# Tuning a nanobody against a bacterial pseudouridine synthase

The target is a bacterial pseudouridine synthase, an enzyme that converts uridine in RNA to pseudouridine.

Target sequence: MMERLQKFMAHAGVASRRKCEEIIEAGGVNVNGKTVRELGTKVDPAKDKVMVNGRLIRQKEKKVYLMMYKPRGYVSSVKDERGRKTVVDLLKDVKERVYPVGRLDYDSEGLLLLTNDGELTQALTHPKHQVAKTYKVRVEGIPSLDKLERMEKGIKLEDGITAPAKISLTHELDGNALLEITIREGKNRQVRRMCEFIGHSVKRLVRTQIGPVELRNMSVGEVKEINDKQLKELLKATGIRKKSQGGKRLSGKKPPR

Starting nanobody: QVQLQESGGGLEQPGGSLRLSCATSGVTSNLLRIGWYRQAPGKQRELVATFKLVTIIEYADFVEGRFTISRDNAKNTVYLQMNGLRPEDTAVYYCHARFDSIWTDKPTDYWGQGTQVTVSS

Predicted starting complex, target first:
Amino acid sequence: MMERLQKFMAHAGVASRRKCEEIIEAGGVNVNGKTVRELGTKVDPAKDKVMVNGRLIRQKEKKVYLMMYKPRGYVSSVKDERGRKTVVDLLKDVKERVYPVGRLDYDSEGLLLLTNDGELTQALTHPKHQVAKTYKVRVEGIPSLDKLERMEKGIKLEDGITAPAKISLTHELDGNALLEITIREGKNRQVRRMCEFIGHSVKRLVRTQIGPVELRNMSVGEVKEINDKQLKELLKATGIRKKSQGGKRLSGKKPPR
Amino acid sequence: QVQLQESGGGLEQPGGSLRLSCATSGVTSNLLRIGWYRQAPGKQRELVATFKLVTIIEYADFVEGRFTISRDNAKNTVYLQMNGLRPEDTAVYYCHARFDSIWTDKPTDYWGQGTQVTVSS
């Protein structure tokens, strides 16, 4: 697809179109080894090598926002040095290079987000944004109300005291309990360690929600796009300004409440 | 309570075709696998074709492109289209499903009663 050089440069984030025209006229742009000064020059972003002031300019990728029901036995990474299956092995017909947002343990399952949007990734994983994550947890035994309150208020783990959490016991079956746990932090294997602290081993762990995005009506291993409503709410929850709405940019450093 | 009901078996000539169907009901858990196995007299049950998770399909080598697995999620039905039938395809064909539950440590396997496929020699 042929595109005007200044338009290609502006889409790649070099500068405004007018400023890009100035750079072209000043001789700062090289296409396939030749300096180009003519406005209106067209390039093929797939075939032509465009250099601006000595730097290679690449076409900006379309932003993609996916949600997955991660199965157990998959590593939450793009590549695994030990050769184990990774969550990207479950992607089908996704041309963009996406990567997981945060992690789920190898033996855990449930909601995992994937994107090529680095700003969203940082906002969802940075502790200061306190993005809520909800889990369904089957534990051995039935925790008392006192134990559940201790977990809600905070418990001391090896790497610090856990922040307040929302915890409810939703079901009991055959001497096991199903808990729903919402936390706003992500210490290593935190939910598992919290349950072990109160004396109840975790038998199954499923992340069911990240912010406004819920794991509903999805099969294990299924991947689908986060819809526009979910994406808008997710961006709002993290303080990132949605590009399609315009207006003032929201800071990713929004004060915690 | 999960039930699998096969249909579509029968007698065919070499080179003929059959379409097997498996209707699922009573599902209350996550589906991990659904597909077809077969067992000829005196032999072990062997995979024919299965969906592993939502999008991954596995075929046994002996299928050699002759069979196609498909599914209709609206009808909760999985199909095996069998073309180019050979006498060695004669077997009882079983529907198999593997479901996962948060209440169990291991997934649970369910099997249909089987449907006979006979290809004349």
């Amino acid at each position: 697809m042929m595109e005007r050089l200044q338009k290609f440069m502006a889409h790649a984030g070099v500068a405004s179109r007018r400023k890009c025209e100035e750079i072209i006229e000043a001789g700062g742009v090289n296409v396939n080894g030749k300096t180009v000064r003519e406005l209106g020059t067209k390039v093929d972003p797939a075939k032509d090598k465009v250099m601006v002031n000595g730097r290679l300019i690449r076409q900006k990728e379309k932003k993609v926002y996916l949600m997955m029901y991660k199965p157990r036995g998959y590593v939450s990474s793009v590549k695994d040095e030990r050769g184990r299956k990774t969550v990207v092995d479950l992607l089908k017909d996704v041309k963009e290079r996406v990567y997981p947002v945060g992690r789920l343990d190898y033996d855990s399952e449930g909601l995992l987000l994937l994107t090529n949007d680095g700003e969203l990734t940082q906002a969802l994983t940075h502790p200061k944004h306190q993005v809520a994550k909800t889990y369904k947890v089957r534990v051995e035994g039935i925790p008392s109300l006192d134990k559940l309150e201790r977990m809600e208020k905070g418990i001391k783990l090896e790497d610090g005291i856990t922040a307040p959490a929302k915890i409810s016991l939703t079901h009991e079956l055959d001497g096991n309990a199903l808990l729903e746990i919402t936390i706003r932090e992500g210490k290593n294997r935190q939910v598992r360690r919290m349950c072990e602290f109160i004396g109840h081993s975790v038998k199954r762990l499923v992340r069911t929600q990240i912010g406004p995005v819920e794991l509903r009506n999805m099969s294990v291993g299924e991947v689908k796009e986060i819809n526009d409503k979910q994406l808008k709410e997710l961006l709002k929850a993290t303080g990132i300004r949605k590009k399609s709405q315009g207006g003032k940019r929201l800071s990713g450093k929004k004060p915690p409440r | 309570q999960v039930q699998l009901q096969e249909s579509g078996g029968g007698l065919e000539q070499p080179g003929g075709s059959l379409r097997l169907s498996c209707a699922t009901s009573g599902v209350t858990s996550n589906l991990l696998r659904i597909g077809w196995y077969r067992q000829a007299p005196g032999k072990q049950r062997e995979l024919v074709a299965t969906f592993k998770l939502v999008t991954i399909i596995e075929y046994a080598d002996f299928v050699e492109g002759r069979f196609t697995i498909s599914r209709d999620n609206a009808k909760n039905t999985v199909y095996l289209q069998m073309n180019g039938l050979r006498p060695e395809d004669t077997a009882v064909y079983y529907c198999h499903a593997r479901f996962d539950s948060i209440w169990t440590d291991k997934p649970t396997d369910y099997w249909g009663q089987g449907t006979q496929v006979t290809v004349s020699s």

The site has two neighboring patches. One combines the target's Asn217–Glu222 stretch with Pro71, Tyr74 and Leu90, and faces the nanobody's CDR1 and CDR2. The other, facing CDR3, is largely a strand surface, where the target's Leu178 lies among Lys136, Arg138 and Arg204.

Numbering is sequential along each chain, not by an antibody scheme. All structures and binding effects here are computed, not measured. Each trial mutates the current lead, initially the starting nanobody.

## Trial 1: N30D, W103F, T104L

Should these mutations be made, predicted recognition of the target deteriorates. In the lead, binder Asn30 hydrogen-bonds to target Tyr69, Trp103 spreads across target Arg138, His171–Leu173 and Asn176–Leu178, and Thr104 makes backbone hydrogen bonds. The variant has no reliable pose, so its contacts are unknown, but a smaller ring may cover that broad surface poorly. The lead stays.

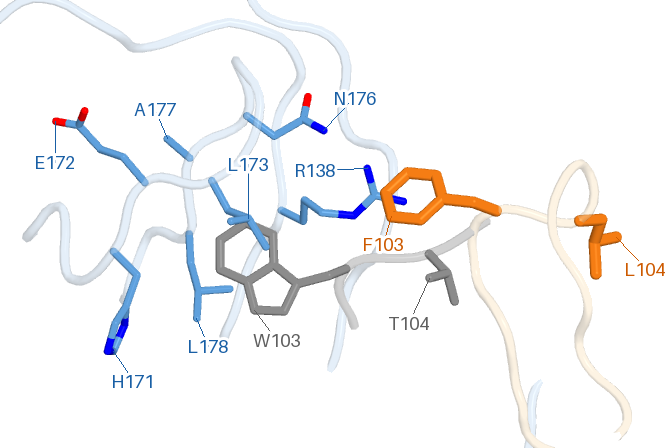
W103F and T104L laid onto the lead's pose near target Arg138 and Leu178, with old side chains gray, new ones orange and target residues blue. Dashes in these pictures mark polar contacts in a single prediction; the text counts only contacts that most of the models share.

## Trial 2: L53K, D105F

Incorporating this pair reduces predicted affinity and leaves the pose uncertain. Lysine puts a charge where binder Leu53 nestles against target Pro71, Tyr74 and Val220, while phenylalanine cannot make Asp105's salt bridge to target Arg138. Either could be costly, and neither is kept.

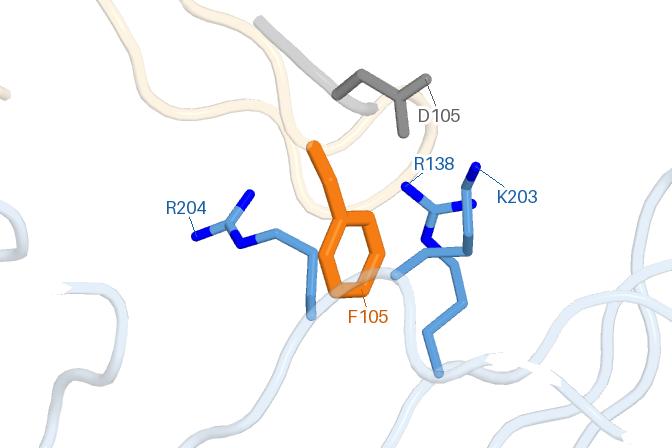
D105F laid onto the lead's pose beside target Arg138, Lys203 and Arg204.

## Trial 3: L53I, I56L

This variant is predicted to bind more weakly than the current lead, with no dependable pose. Both CDR2 swaps preserve hydrophobicity and only move a branch. Since binder Ile56 merely grazes target Leu90, I suspect the fit at position 53, though nothing isolates it. Both are dropped.

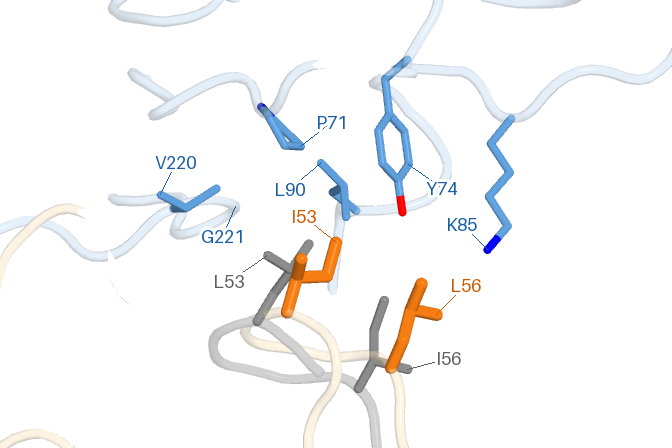
L53I and I56L near target Pro71, Tyr74, Leu90 and Val220.

## Trial 4: L31M, V54A, S101P

Modeling suggests that the binder gains affinity with these mutations. Binder Leu31 has no stable contact, whereas Met31 lies against target Ser219 and pairs backbones with Val220. Val54 rests on target Ser219 and Glu222; the smaller Ala54 sits on Gly221 and Glu222 and also bonds to Val220's backbone, perhaps because it lets the main chains approach. Pro101 keeps serine's backbone bond to target Arg204.

Elsewhere, binder Ser29, Arg71 and Asn73 gain hydrogen bonds to target Asn217, Ser219 and Glu222 respectively, while binder Asn30 and Trp103 lose some packing. The credit cannot be divided, and all three mutations enter the new lead.

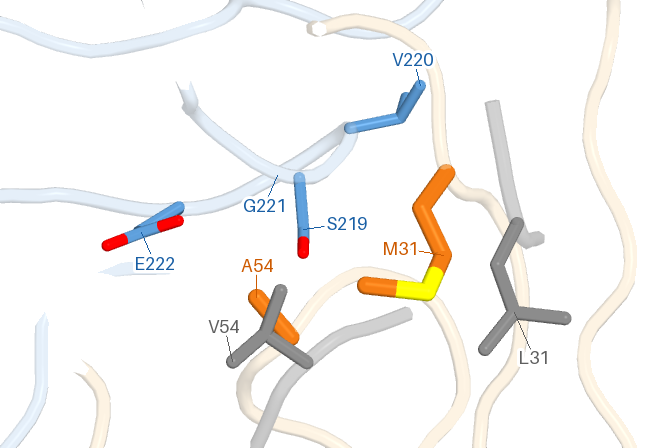
V54A and L31M along target Ser219–Glu222.

## Trial 5: S29R, L32R, L53F

The predicted interface for this set is far worse than the current lead's, and no convincing pose emerges. Binder Ser29 bonds to the backbone of target Asn217, and Leu32 and Leu53 both lean on target Val220. Two long cations and a ring may crowd these contacts, and arginine is a poor partner for valine. The lead is unchanged.

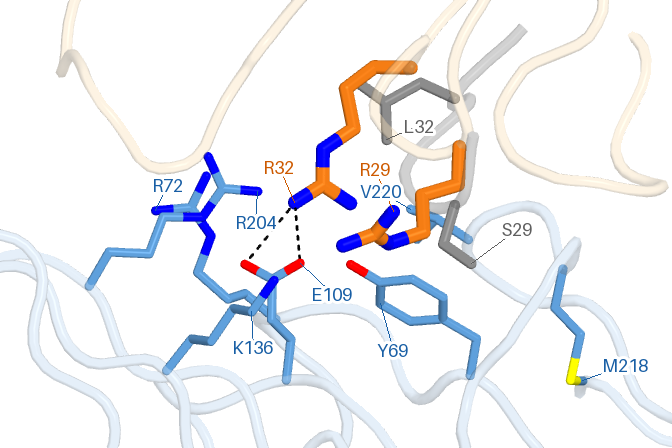
S29R and L32R near target Tyr69, Arg72, Met218 and Val220.

## Trial 6: S29T, M31L, A54V

Should the binder take these mutations, modeled recognition falls sharply and the pose becomes unreliable. Two are reversions at the positions that pair with target Val220's backbone, which fits Met31 or Ala54 being useful. However, threonine also adds a methyl at binder position 29, beside target Asn217, so the cause is ambiguous. None is retained.

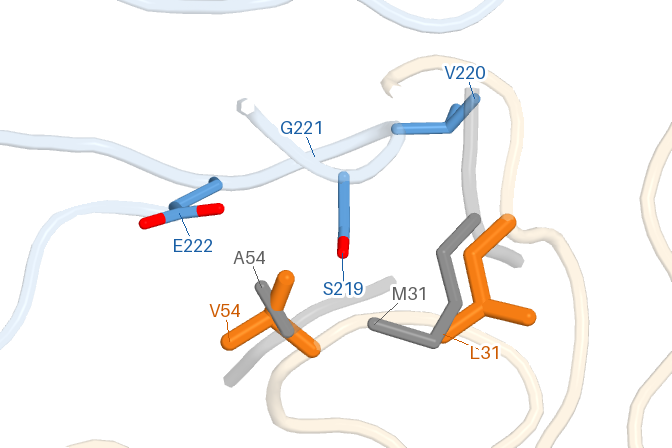
A54V and M31L beside target Ser219–Glu222.

## Trial 7: L32Y, D109N

Incorporating these two greatly lowers predicted affinity, with no trustworthy pose. Binder Asp109, in CDR3, has no consistent target contact, so suspicion falls on replacing Leu32 with a larger, polar-tipped ring against target Val220. An indirect effect through CDR3 remains possible. The lead stands.

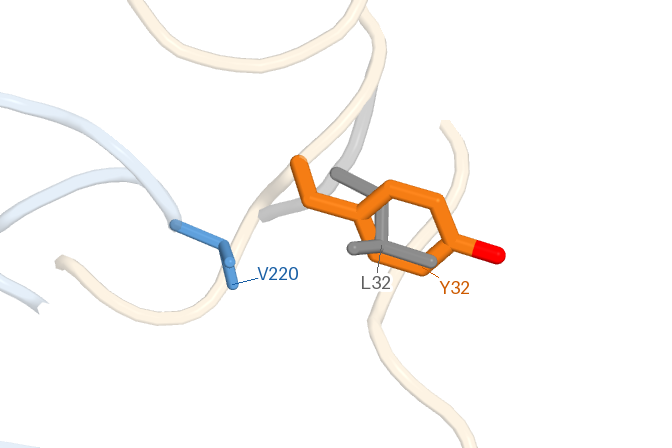
L32Y laid onto the lead's pose next to target Val220.

## Trial 8: S29T, I56M

This variant is expected to bind far more weakly than the current lead, and its placement is unresolved. Binder Ile56 only brushes target Tyr74, while Ser29 bonds to target Asn217. Threonine has now appeared in two large losses, so its branch may fit badly here, which further clouds the reversions in trial 6. Both mutations are discarded.

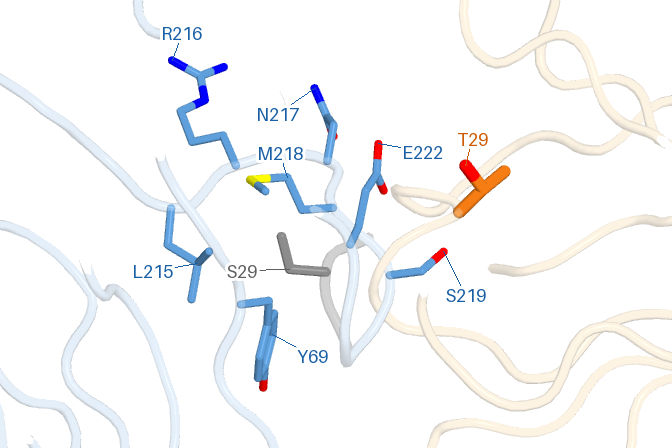
S29T laid onto the lead's pose near target Arg216–Ser219.

## Trial 9: L53D, P101W, I102Y

Modeling suggests a large loss of affinity here, without a credible pose. Aspartate brings charge to binder Leu53's hydrophobic seat. The two aromatics add bulk where Pro101 bonds to target Arg204 and Ile102 fits among target Lys136, Leu178, Arg204 and Val206. Any of the three could be responsible, and the lead stays.

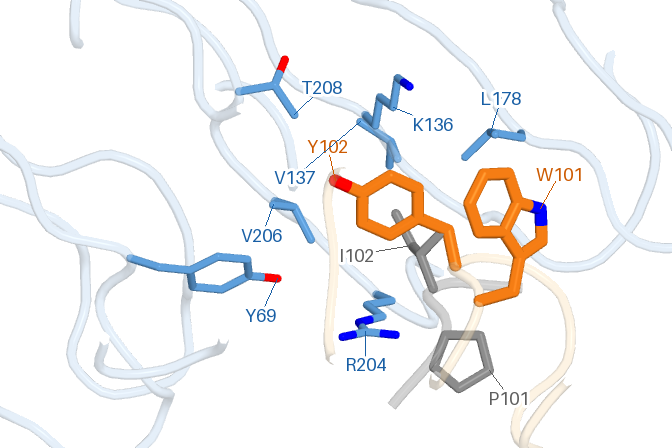
I102Y and P101W near target Lys136, Leu178, Arg204 and Val206.

## Trial 10: T55R, D105E, D109H

With these mutations, the computed interface is much poorer than the current lead's, and no pose is dependable. Binder Thr55 lightly touches target Leu90 and Lys92, so arginine may meet a like charge. Glutamate lengthens Asp105, which now bridges target Arg138 and Lys203, while Asp109 has no regular partner. Nothing is carried forward.

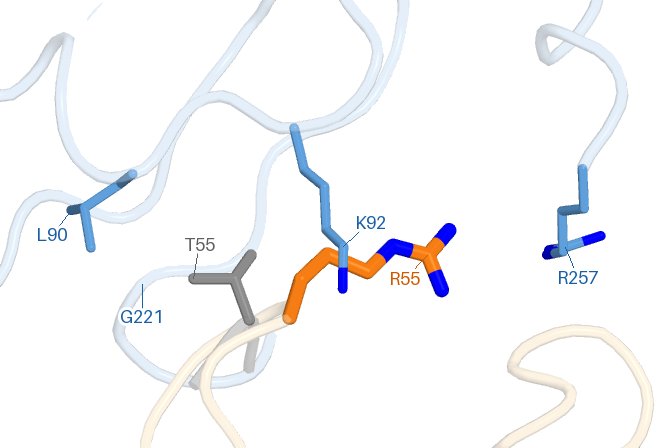
T55R laid onto the lead's pose near target Leu90 and Lys92.

## Trial 11: N30G, T55V, D105E

Should these three be introduced, predicted recognition improves. Binder Asn30 by now only skims target Tyr69, Met218 and Val220; Gly30 pairs backbones with Met218, plausibly helped by glycine's flexibility. Valine replaces Thr55's hydroxyl with a methyl and packs against target Leu90 and Lys92.

Glu105 loses both salt bridges and keeps only a glancing contact with target Arg138, so those bridges appear dispensable in this combination. All three join the lead.

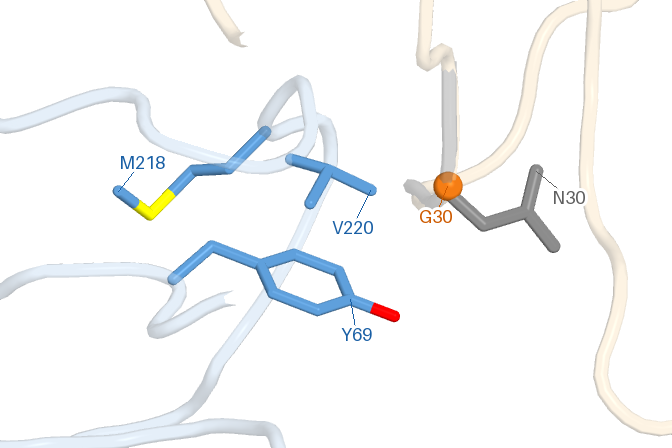
N30G beside target Tyr69, Met218 and Val220.

## Trial 12: L32W, V55Y, W103S

Incorporating this set cuts predicted affinity steeply and leaves no reliable pose. Large rings replace binder Leu32, on target Val220, and Val55, on target Leu90 and Lys92. Serine removes the ring with which Trp103 covers target His171 and Leu178. Crowding and lost packing are both plausible, and the lead is kept.

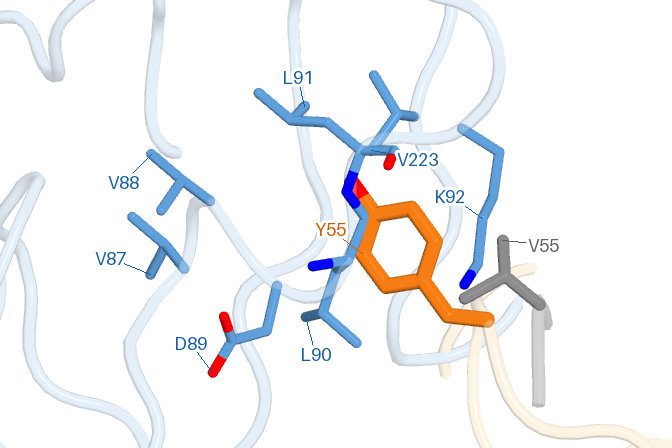
V55Y laid onto the lead's pose near target Leu90 and Lys92.

## Trial 13: K52Y, T104L

This variant is predicted to bind more strongly than the current lead. The mutated residues' contacts do not explain why: binder position 52 has no lasting contact either way, and Leu104 keeps threonine's backbone bond to target Arg138.

The effect may be indirect. Binder Thr28 gains a bond to target Asn217, Leu53 reaches target Leu90, and Ile102 packs against target Arg138, while binder Ser29, Arg71 and Asn73 each lose a hydrogen bond. Both mutations are adopted, suggesting that T104L was not the main problem in trial 1.

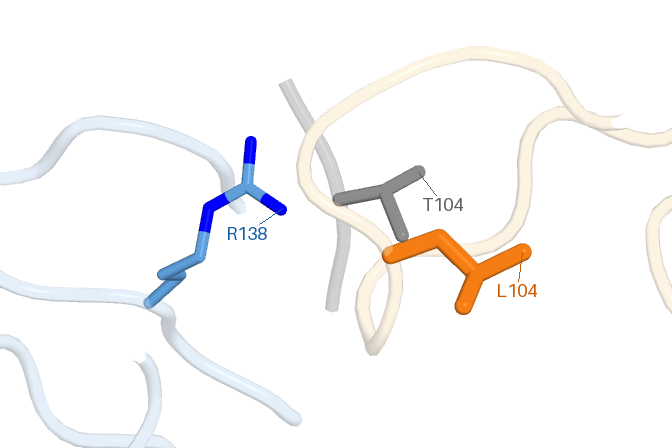
T104L beside target Arg138.

## Trial 14: G30K, L53M

Modeling suggests that the binder loses much of its affinity with this pair, and the pose is uncertain. Lysine may restrict the conformation that lets binder Gly30 bond to target Met218. Methionine is hydrophobic but lacks Leu53's branched shape against target Pro71, Tyr74, Leu90 and Val220. Neither is kept.

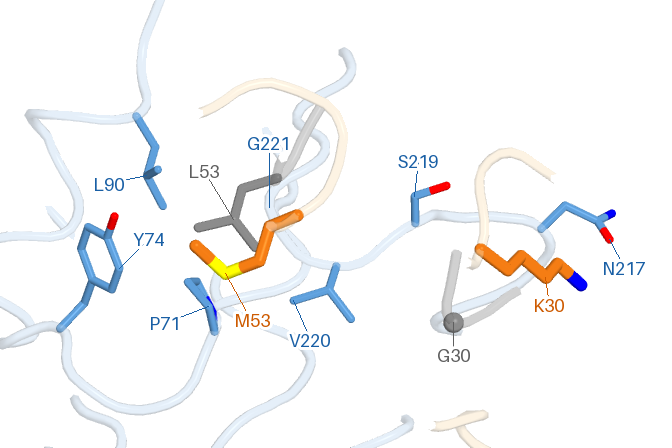
L53M and G30K near target Pro71, Tyr74, Leu90, Asn217 and Val220.

## Trial 15: M31K, D100F, P101T

The modeled interface for these mutations is far worse than the current lead's, with no convincing pose. Phenylalanine cannot form binder Asp100's salt bridges to target Arg72 and Arg204. Lysine adds charge where Met31 lies on target Ser219, and threonine may loosen CDR3 at Pro101, which by now just grazes Arg204. The lead is unchanged.

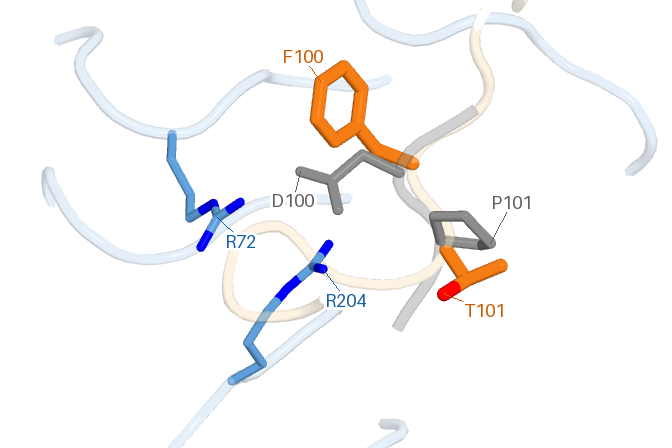
D100F and P101T laid onto the lead's pose beside target Arg72 and Arg204.

## What this target wants from a binder

The best design comes from trial 13 and carries N30G, L31M, K52Y, V54A, T55V, S101P, T104L and D105E. It is predicted to bind far better than the start, with a confidently modeled interface.

Final nanobody: QVQLQESGGGLEQPGGSLRLSCATSGVTSGMLRIGWYRQAPGKQRELVATFYLAVIIEYADFVEGRFTISRDNAKNTVYLQMNGLRPEDTAVYYCHARFDPIWLEKPTDYWGQGTQVTVSS

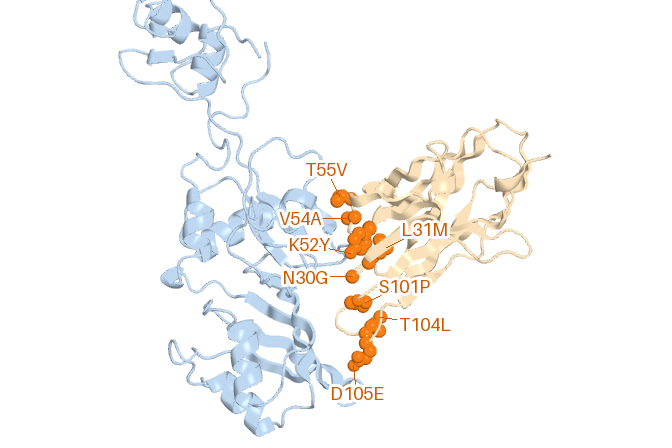
The final complex, with the target pale blue, the binder pale orange and side chains that differ from the start as orange spheres.

Because mutations always came in groups, preferences at single positions are inferences. The predictions favor a CDR1 that follows the target's Asn217–Val220 backbone, with small polar Thr28 and Ser29, flexible Gly30, and Met31 lying on target Ser219. They also favor modest aliphatic side chains: binder Leu32 and Leu53 around target Val220, Ala54 against target Gly221 and Glu222, and Val55 on target Leu90 and Lys92.

In CDR3, they favor an acid at position 100 for target Arg72 and Arg204, Ile102 packed into the strand surface, and backbone bonds from positions 102 and 104 to target Arg138. A salt bridge from position 105 seems optional, and the final Glu105 even sits near a like charge, target Asp174.

The predictions argue against bulky rings or positive charges at binder positions 32 and 55, and against enlarging Ser29. They also discourage replacing Leu53, since every variant that did so fared worse, even with isoleucine or methionine.